How does a binder grip a surface where greasy side chains, acidic groups and exposed backbone lie side by side? Nonpolar patches favor being covered, but any polar group buried along with them needs a partner to replace the water it loses. That is the problem on these strands and loops of a cupin type-2 domain-containing protein from Chloroflexota.

Target: MPIIKKTDILNDDSSGNIIKSLARGELGATNLTVSEITVPPGNAVNVHIHPGHEECMIILNGKFKSLMGDKTEMVESGDIIIAPDGVPHGLENISNNNATFIAIFPTIDVQREWV

The starting binder is a nanobody: QVQLQESGGGLVQAGGSLRLSCAASGSNVEDHYIGWYRQAPGKEREFVAGILRSSRISYADSVKGRFTISRDNAKNTVYLQMNSLKPEDTAVYYCAVYTAQRSSGSSSPPWLKIYWGQGTQVTVSS

Predicted starting complex, target first:
């Protein structure tokens, strides 16, 4: 029964964003992937689709310009976004500071295709 | 400049079928994510179906099992086959081509441009 200590969480900053793997198959999950993503000012999670599953995003800190399908909307800390299967979505950090959200996927086999 | 022209809308009785076409010019349909959206009177535009560059396909729950999206690269056209139509499917249907310039590393964020057709009316009578 895995407990993941905060000191054991590894950062991946190879994409220009900082991605912390909180839950994944490699860490003992069977039906979940959870990441914390920090987006520097002026950076974005580029528009993409998750074929075959949804994504839930919980905004922890900062503000984002959110694309969901054809609709753009401003989101801030405490807001929750549910991107359905097949719907294009992305987040752009419009603040002057790092902005952070939690991404939750109902699978250990995350599918992603960039637009 | 990408241009999109929808066709195939019309009036149909509930339970009937229509096939919508989205003919593209100025870009190849196989190089982009292409989506069908619809807008009913007094409602916001909503996602219906999409086909990815990889040819993977997604549908809104409300149309799954009834609608089929497909792509003909030789004709540069995307189709939406709509079967078992319901009055709730009454809307203007739009095709959309998503275009984006991808950046690698810590480059500036990509910019997105969505090209829309003019729409085609689908009316389903009860």
């Amino acid at each position: 029964m895995p407990i993941i200590k905060k000191t054991d969480i590894l950062n991946d900053d190879s994409s220009g964003n900082i991605i912390k793997s909180l839950a994944r198959g490699e860490l003992g999950a069977t039906n979940l992937t959870v990441s914390e993503i920090t987006v520097p000012p002026g950076n974005a999670v580029n528009v993409h689709i998750h074929p075959g599953h949804e994504e839930c995003m919980i905004i922890l800190n900062g503000k984002f310009k959110s694309l969901m399908g054809d609709k753009t909307e401003m989101v801030e800390s405490g807001d929750i976004i549910i991107a359905p299967d097949g719907v294009p979505h992305g987040l752009e950090n419009i603040s002057n500071n790092n902005a952070t959200f939690i991404a939750i996927f109902p699978t250990i086999d995350v599918q992603r295709e960039w637009v | 400049q990408v241009q999109l022209q929808e066709s195939g809308g019309g009036l149909v009785q509930a339970g009937g079928s229509l096939r919508l076409s989205c003919a593209a010019s100025g870009s190849n349909v196989e190089d982009h994510y292409i989506g069908w959206y619809r807008q009913a009177p007094g409602k916001e535009r909503e996602f219906v179906a999409g086909i990815l560059r990889s040819s993977r396909i997604s549908y809104a729950d409300s149309v799954k099992g009834r609608f089929t999206i497909s792509r003909d690269n030789a004709k540069n056209t995307v189709y939406l086959q709509m079967n078992s139509l319901k009055p709730e499917d009454t809307a203007v249907y739009y095709c959309a081509v998503y275009t984006a310039q991808r950046s690698s590393g810590s480059s500036s964020p990509p910019w997105l441009k969505i090209y829309w057709g003019q729409g085609t009316q689908v009316t389903v009578s009860s």

All structures and effects on binding here are computed rather than measured. Residues are numbered sequentially, without an antibody scheme. Each variant is built on and compared with the current lead, initially the starting nanobody, which has no reliable modelled placement on the target.

What consequence does Leu52→Asn + Arg53→Lys have for binding?

Prediction: Binding becomes stronger, and this variant becomes the lead. In CDR2, Asn52 now rests against target Ile49 and hydrogen-bonds to target Glu113, while Lys53 grazes target Trp114 and Val115. An amide can donate a hydrogen bond where leucine cannot, which may help, though the two mutations are not separated.

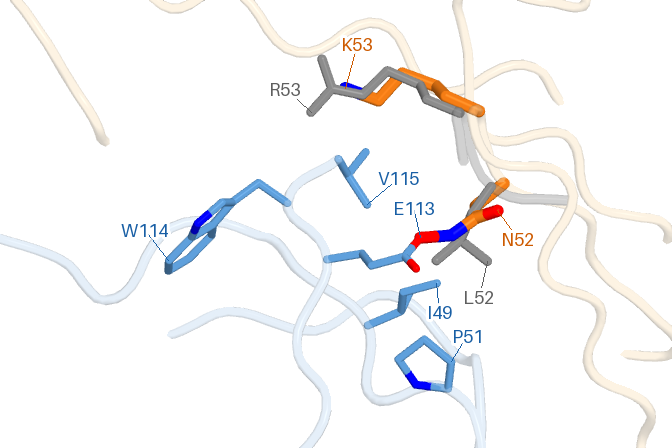
Leu52→Asn + Arg53→Lys near target Ile49, Glu113, Trp114 and Val115, with old side chains gray, new ones orange and target residues blue. The close-ups each come from a single predicted structure, whose polar contacts are dashed; a bond that most other predictions lack is treated as absent in the text.

In your view, is Pro110→Thr a gain or a loss for binding?

Prediction: Seemingly a gain, and it is kept. Neither residue makes steady target contact from this CDR3 position, so contacts do not explain the result. Removing proline's ring may let the loop settle differently.

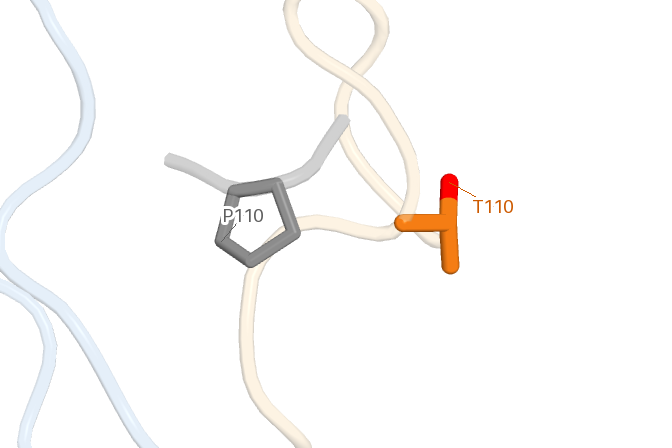
Pro110→Thr, with the old binder overlaid on the new pose and no target residue close enough to draw.

Does Ser58→Ala + Ser106→Phe weaken or strengthen the association?

Prediction: It weakens it greatly, and the variant is dropped. In the lead, CDR2's Ser58 lies against target Gly86 and hydrogen-bonds to its backbone, while CDR3's Ser106 has no steady partner. The variant cannot be placed reliably. Losing the hydroxyl at 58 is a plausible cause, but the bulky phenylalanine could also contribute.

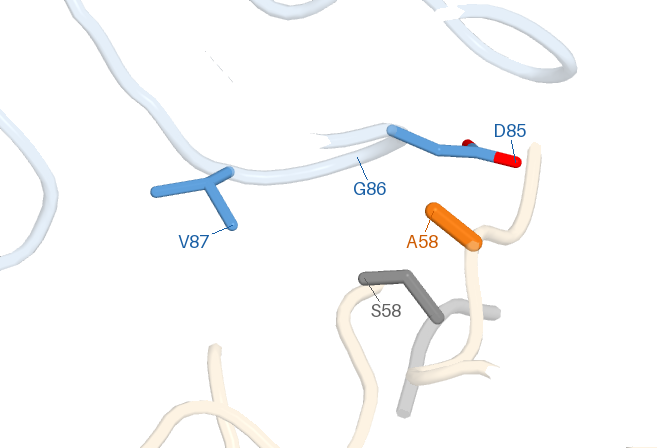
Ser58→Ala beside target Asp85, Gly86 and Val87.

How does Ser103→Leu alter the interaction?

Prediction: The interaction is diminished, so the lead stands. Neither side chain at this CDR3 position steadily touches the target. Elsewhere, binder Trp111 gains contact with target Leu67 and Glu92, but binder Ser54 loses its hydrogen bond to target Glu113. The cost seems indirect.

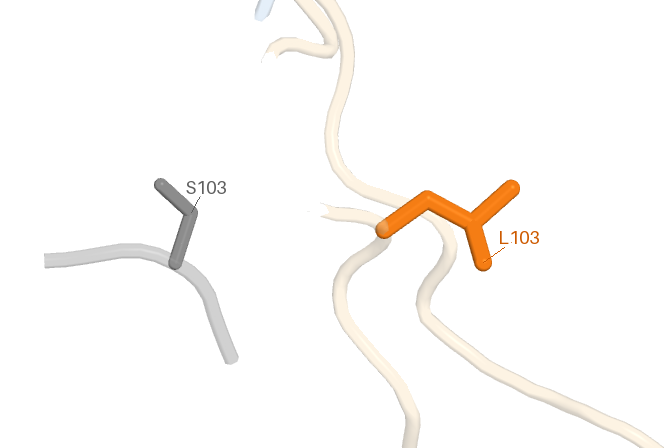
Ser103→Leu, with the old binder overlaid on the new pose and no target residue within drawing range.

If Asn52→Tyr were made, would you call the result a stronger or weaker binder?

Prediction: Much weaker, and it is discarded. Asn52 combines contact with target Ile49 and a hydrogen bond to Glu113, whereas tyrosine leaves no dependable pose. The leucine-bearing start also lacked one, suggesting that this spot suits a compact polar side chain.

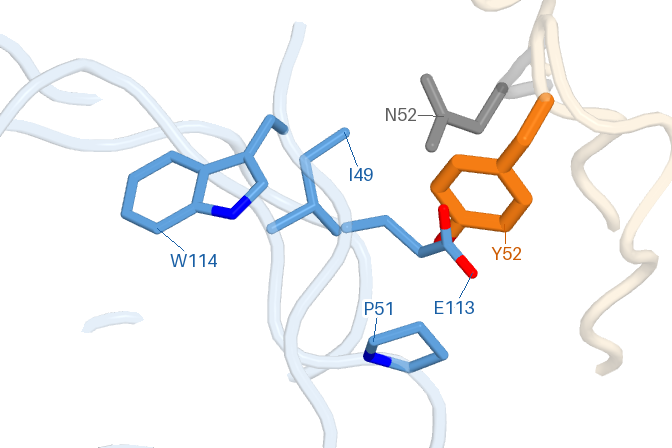
Asn52→Tyr among target Ile49, Pro51, Glu113 and Trp114.

What does Ser58→Lys + Arg102→Phe do to binding?

Prediction: Binding becomes far weaker, and the lead is unchanged. Ser58 had its hydrogen bond to target Gly86, while CDR3's Arg102 only brushed target Asn46. No trustworthy pose remains. Lysine may be too long for serine's close approach, although its effect cannot be separated from phenylalanine's.

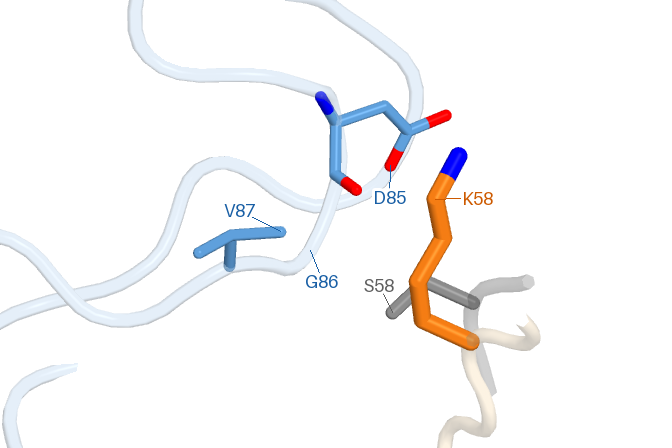
Ser58→Lys beside target Asp85, Gly86 and Val87.

Would you count Pro109→Ala as a gain or a loss?

Prediction: Seemingly a gain, and it is carried forward. Pro109 in CDR3 leans on target Ala44, while alanine has no steady contact. A lost contact does not explain an improvement, but a less constrained loop might.

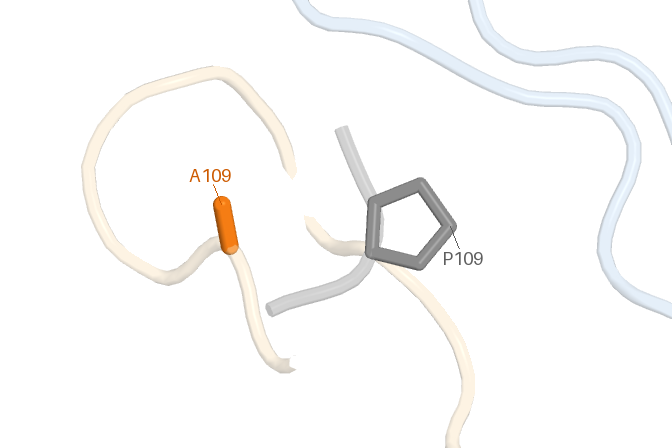
Pro109→Ala, with the old binder overlaid on the new pose and no target residue near enough to show.

Does Tyr98→Ile + Ser106→Lys weaken or strengthen the association?

Prediction: It weakens it severely, and neither mutation is kept. CDR3's Tyr98 covers target Pro88 and Val115 and hydrogen-bonds to the backbone of Gly69, while Ser106 has no steady contact. The variant's placement is uncertain. Isoleucine lacks tyrosine's reach and hydroxyl, making it the likelier, though unproven, cause.

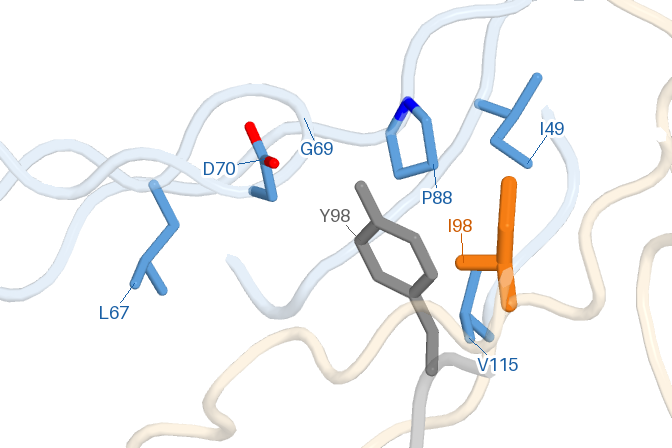
Tyr98→Ile near target Gly69, Pro88 and Val115.

How does Ser55→Gly + Leu112→Val alter the interaction?

Prediction: The interaction is greatly enhanced, giving a new lead. Position 55 in CDR2 has no steady contact either way, and CDR3's Val112 meets target Val47 as leucine did. The gains lie elsewhere: binder Lys53 settles against target Val115, binder Ser103 hydrogen-bonds to target Glu92, and binder Ser106 to the backbone of target Gly42. Smaller residues may let the loops seat better, but neither can be credited alone.

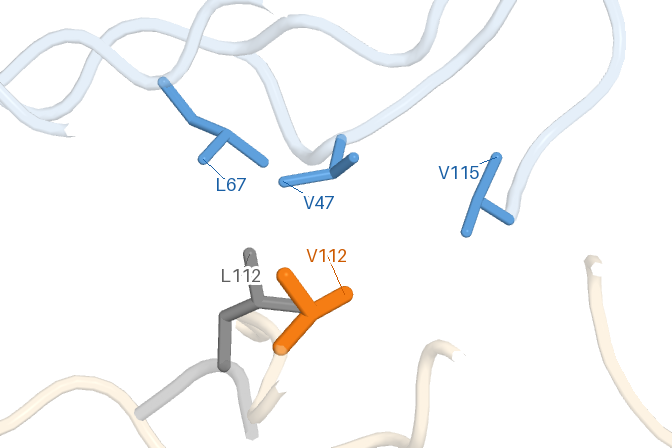
Leu112→Val near target Val47, Leu67 and Val115.

Would Tyr33→Thr + Ser106→Thr make a stronger or weaker binder?

Prediction: Much weaker, so the lead stays. CDR1's Tyr33 spans target Ile49, Pro88 and Val115 and hydrogen-bonds to the Gly86 backbone, while threonine only skims Ile49 and Val115. Thr106 loses serine's hydrogen bond to target Gly42. Binder Asn52 and Lys53 also lose their hold on target Ile49 and Val115, respectively. Threonine is probably too short to replace the ring, though both mutations remove contacts.

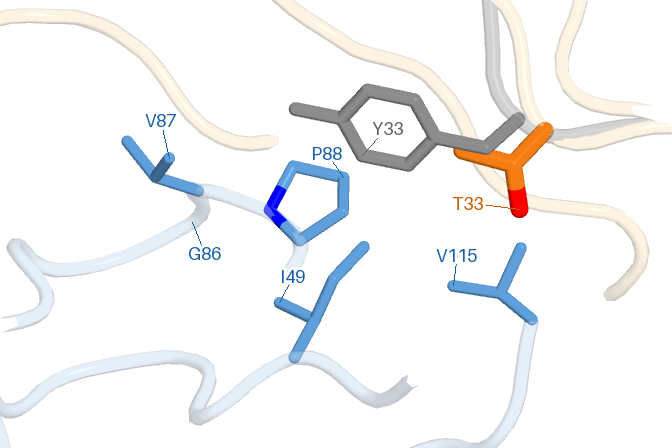
Tyr33→Thr near target Ile49, Gly86, Pro88 and Val115.

What consequence does Lys53→Leu + Ser54→His have for binding?

Prediction: Binding becomes weaker, and the pair is set aside. Leu53 gives up lysine's contact with target Val115 and merely grazes Trp114. His54 brushes target Glu113 without serine's hydrogen bond. Binder Ser58 and Ser106 also lose hydrogen bonds, to target Asp85 and Gly42 respectively. This edge of CDR2 seems to depend on well-placed donors.

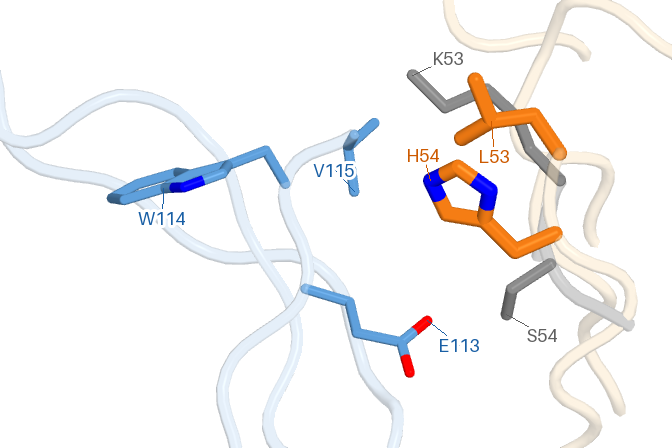
Lys53→Leu + Ser54→His beside target Glu113, Trp114 and Val115.

Is Lys53→Leu + Gly105→Asn + Thr110→Tyr + Trp111→Phe a gain or a loss?

Prediction: Seemingly a loss, and none is retained. Trp111 lies across target Val47, Lys65, Leu67, Gly90, Leu91 and Glu92, whereas phenylalanine only skims Glu92. Leu53 again makes glancing contact, and Asn105 loses glycine's faint touch on target Gly42 and Glu92. Tyr110 keeps a backbone hydrogen bond to target Asn46 and adds bonds to the Val47 and Val115 backbones. Those gains apparently cannot offset the losses, most conspicuously the indole's broad cover.

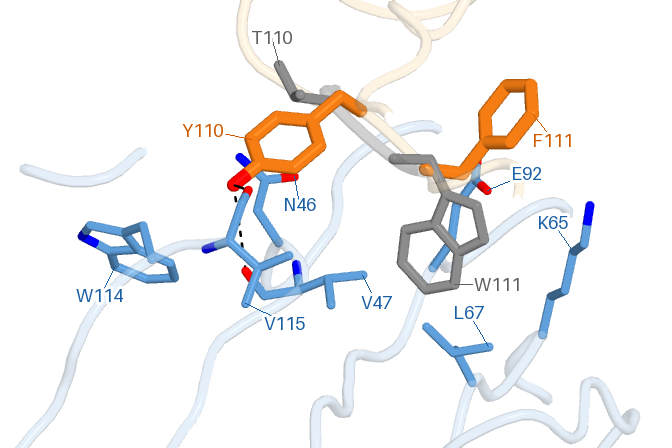
Trp111→Phe + Thr110→Tyr near target Asn46, Val47, Lys65, Leu67 and Glu92.

Does Ser58→Asp + Ser104→Trp weaken or strengthen the association?

Prediction: It weakens it sharply, and the lead holds. Asp58 replaces serine's hydrogen bond to target Asp85 with a negative charge beside that acid. In CDR3, Trp104 reaches target Gly42, Glu92 and Ile94, where serine had no steady contact. Binder Arg56 gains a salt bridge to target Asp85, but binder Tyr33 loses its bond to target Gly86, and framework Phe47 leaves target Val87. Charge repulsion is a reasonable suspect, though tryptophan may also shift the pose.

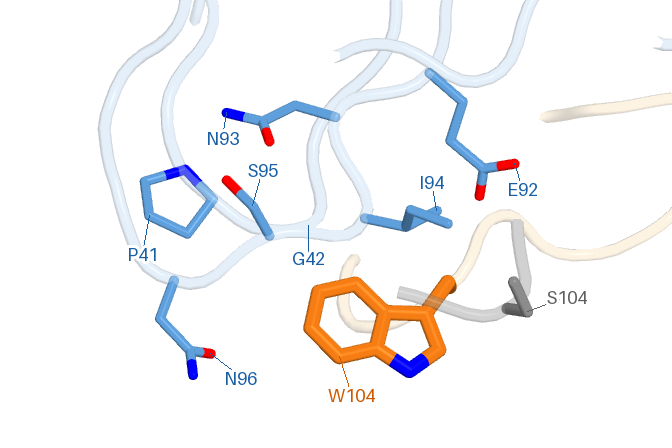
Ser104→Trp near target Gly42, Glu92 and Ile94, with the old binder overlaid on the new pose.

How does Tyr33→Ile + Thr110→Asn alter the interaction?

Prediction: The interaction is diminished, and the variant is dropped. Ile33 keeps target Ile49 and Val115 and adds Glu113, but loses Pro88 and the Gly86 hydrogen bond. Asn110 loses the backbone bond to target Asn46, and CDR2's contacts rearrange, costing Ser54 its bond to target Glu113. Nonpolar bulk seems to do only part of tyrosine's job.

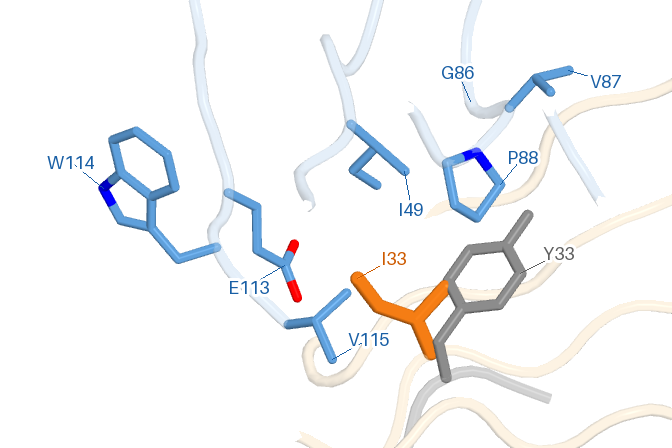
Tyr33→Ile near target Ile49, Gly86, Pro88, Glu113 and Val115.

If Lys53→Arg + Thr99→Val + Ala100→Val + Ser103→Leu were made, would the binder be stronger or weaker?

Prediction: Stronger, and all are kept. Arg53 retains contact with target Val115 and adds hydrogen bonds to the Trp114 and Val115 backbones, a task suited to its guanidinium. In CDR3, Val100 newly reaches target Val115, while position 99 still has no steady contact. Leu103 trades a hydrogen bond to target Glu92 for nonpolar contact. Binder Ser108 gains a backbone bond to target Asn46, while binder Tyr98 leaves Val115 and Ser106 loses its Gly42 bond. Leu103 was unfavorable alone in an earlier lead, so either context matters or its companions compensate.

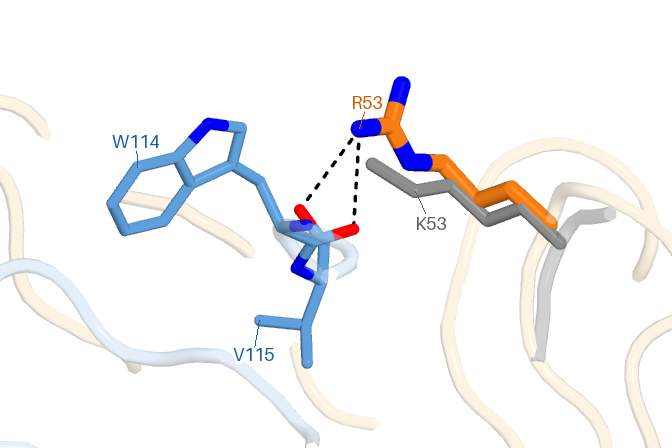
Lys53→Arg beside target Trp114 and Val115.

This variant is the best overall, with a confidently modelled interface and predicted binding far better than the start: QVQLQESGGGLVQAGGSLRLSCAASGSNVEDHYIGWYRQAPGKEREFVAGINRSGRISYADSVKGRFTISRDNAKNTVYLQMNSLKPEDTAVYYCAVYVVQRLSGSSSATWVKIYWGQGTQVTVSS

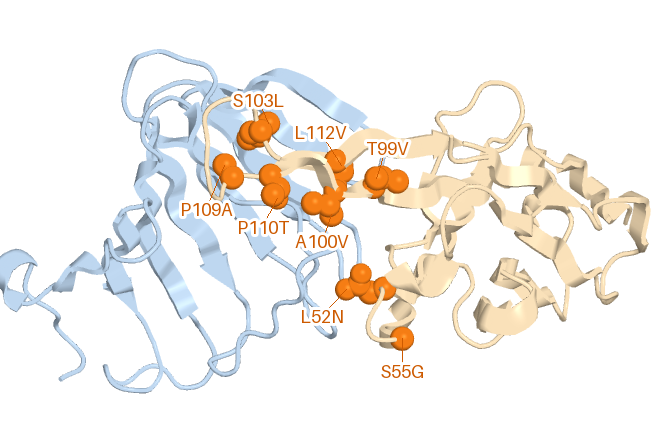
The final complex, with the target pale blue, the binder pale orange and side chains that differ from the start as orange spheres.

The predictions favor large aromatics over the target's nonpolar patches. Binder Tyr33 and Tyr98 share target Pro88 while hydrogen-bonding to the Gly86 and Gly69 backbones, respectively. Binder Trp111 covers the strands around target Leu67 and Leu91, and joins Val112 on target Val47.

At the acidic edges they favor compact donors: binder Asn52 and Ser54 for target Glu113, and Ser58 for target Asp85. Binder Arg53 suits the exposed backbone of target Trp114 and Val115, and Thr110 bonds to target Asn46. Framework Tyr37, Arg45 and Trp116 gather around target Asp70, with Arg45 forming a salt bridge, though none was varied. Replacing the prolines at binder 109 and 110 is also favored, as is the pairing of Gly55 with Val112.

The predictions argue against a bulky ring at binder 52, shrinking the aromatics, leucine at 53, and replacing Ser58, especially with an acid. Only the first was tested alone, so the others remain inferences from combined mutations.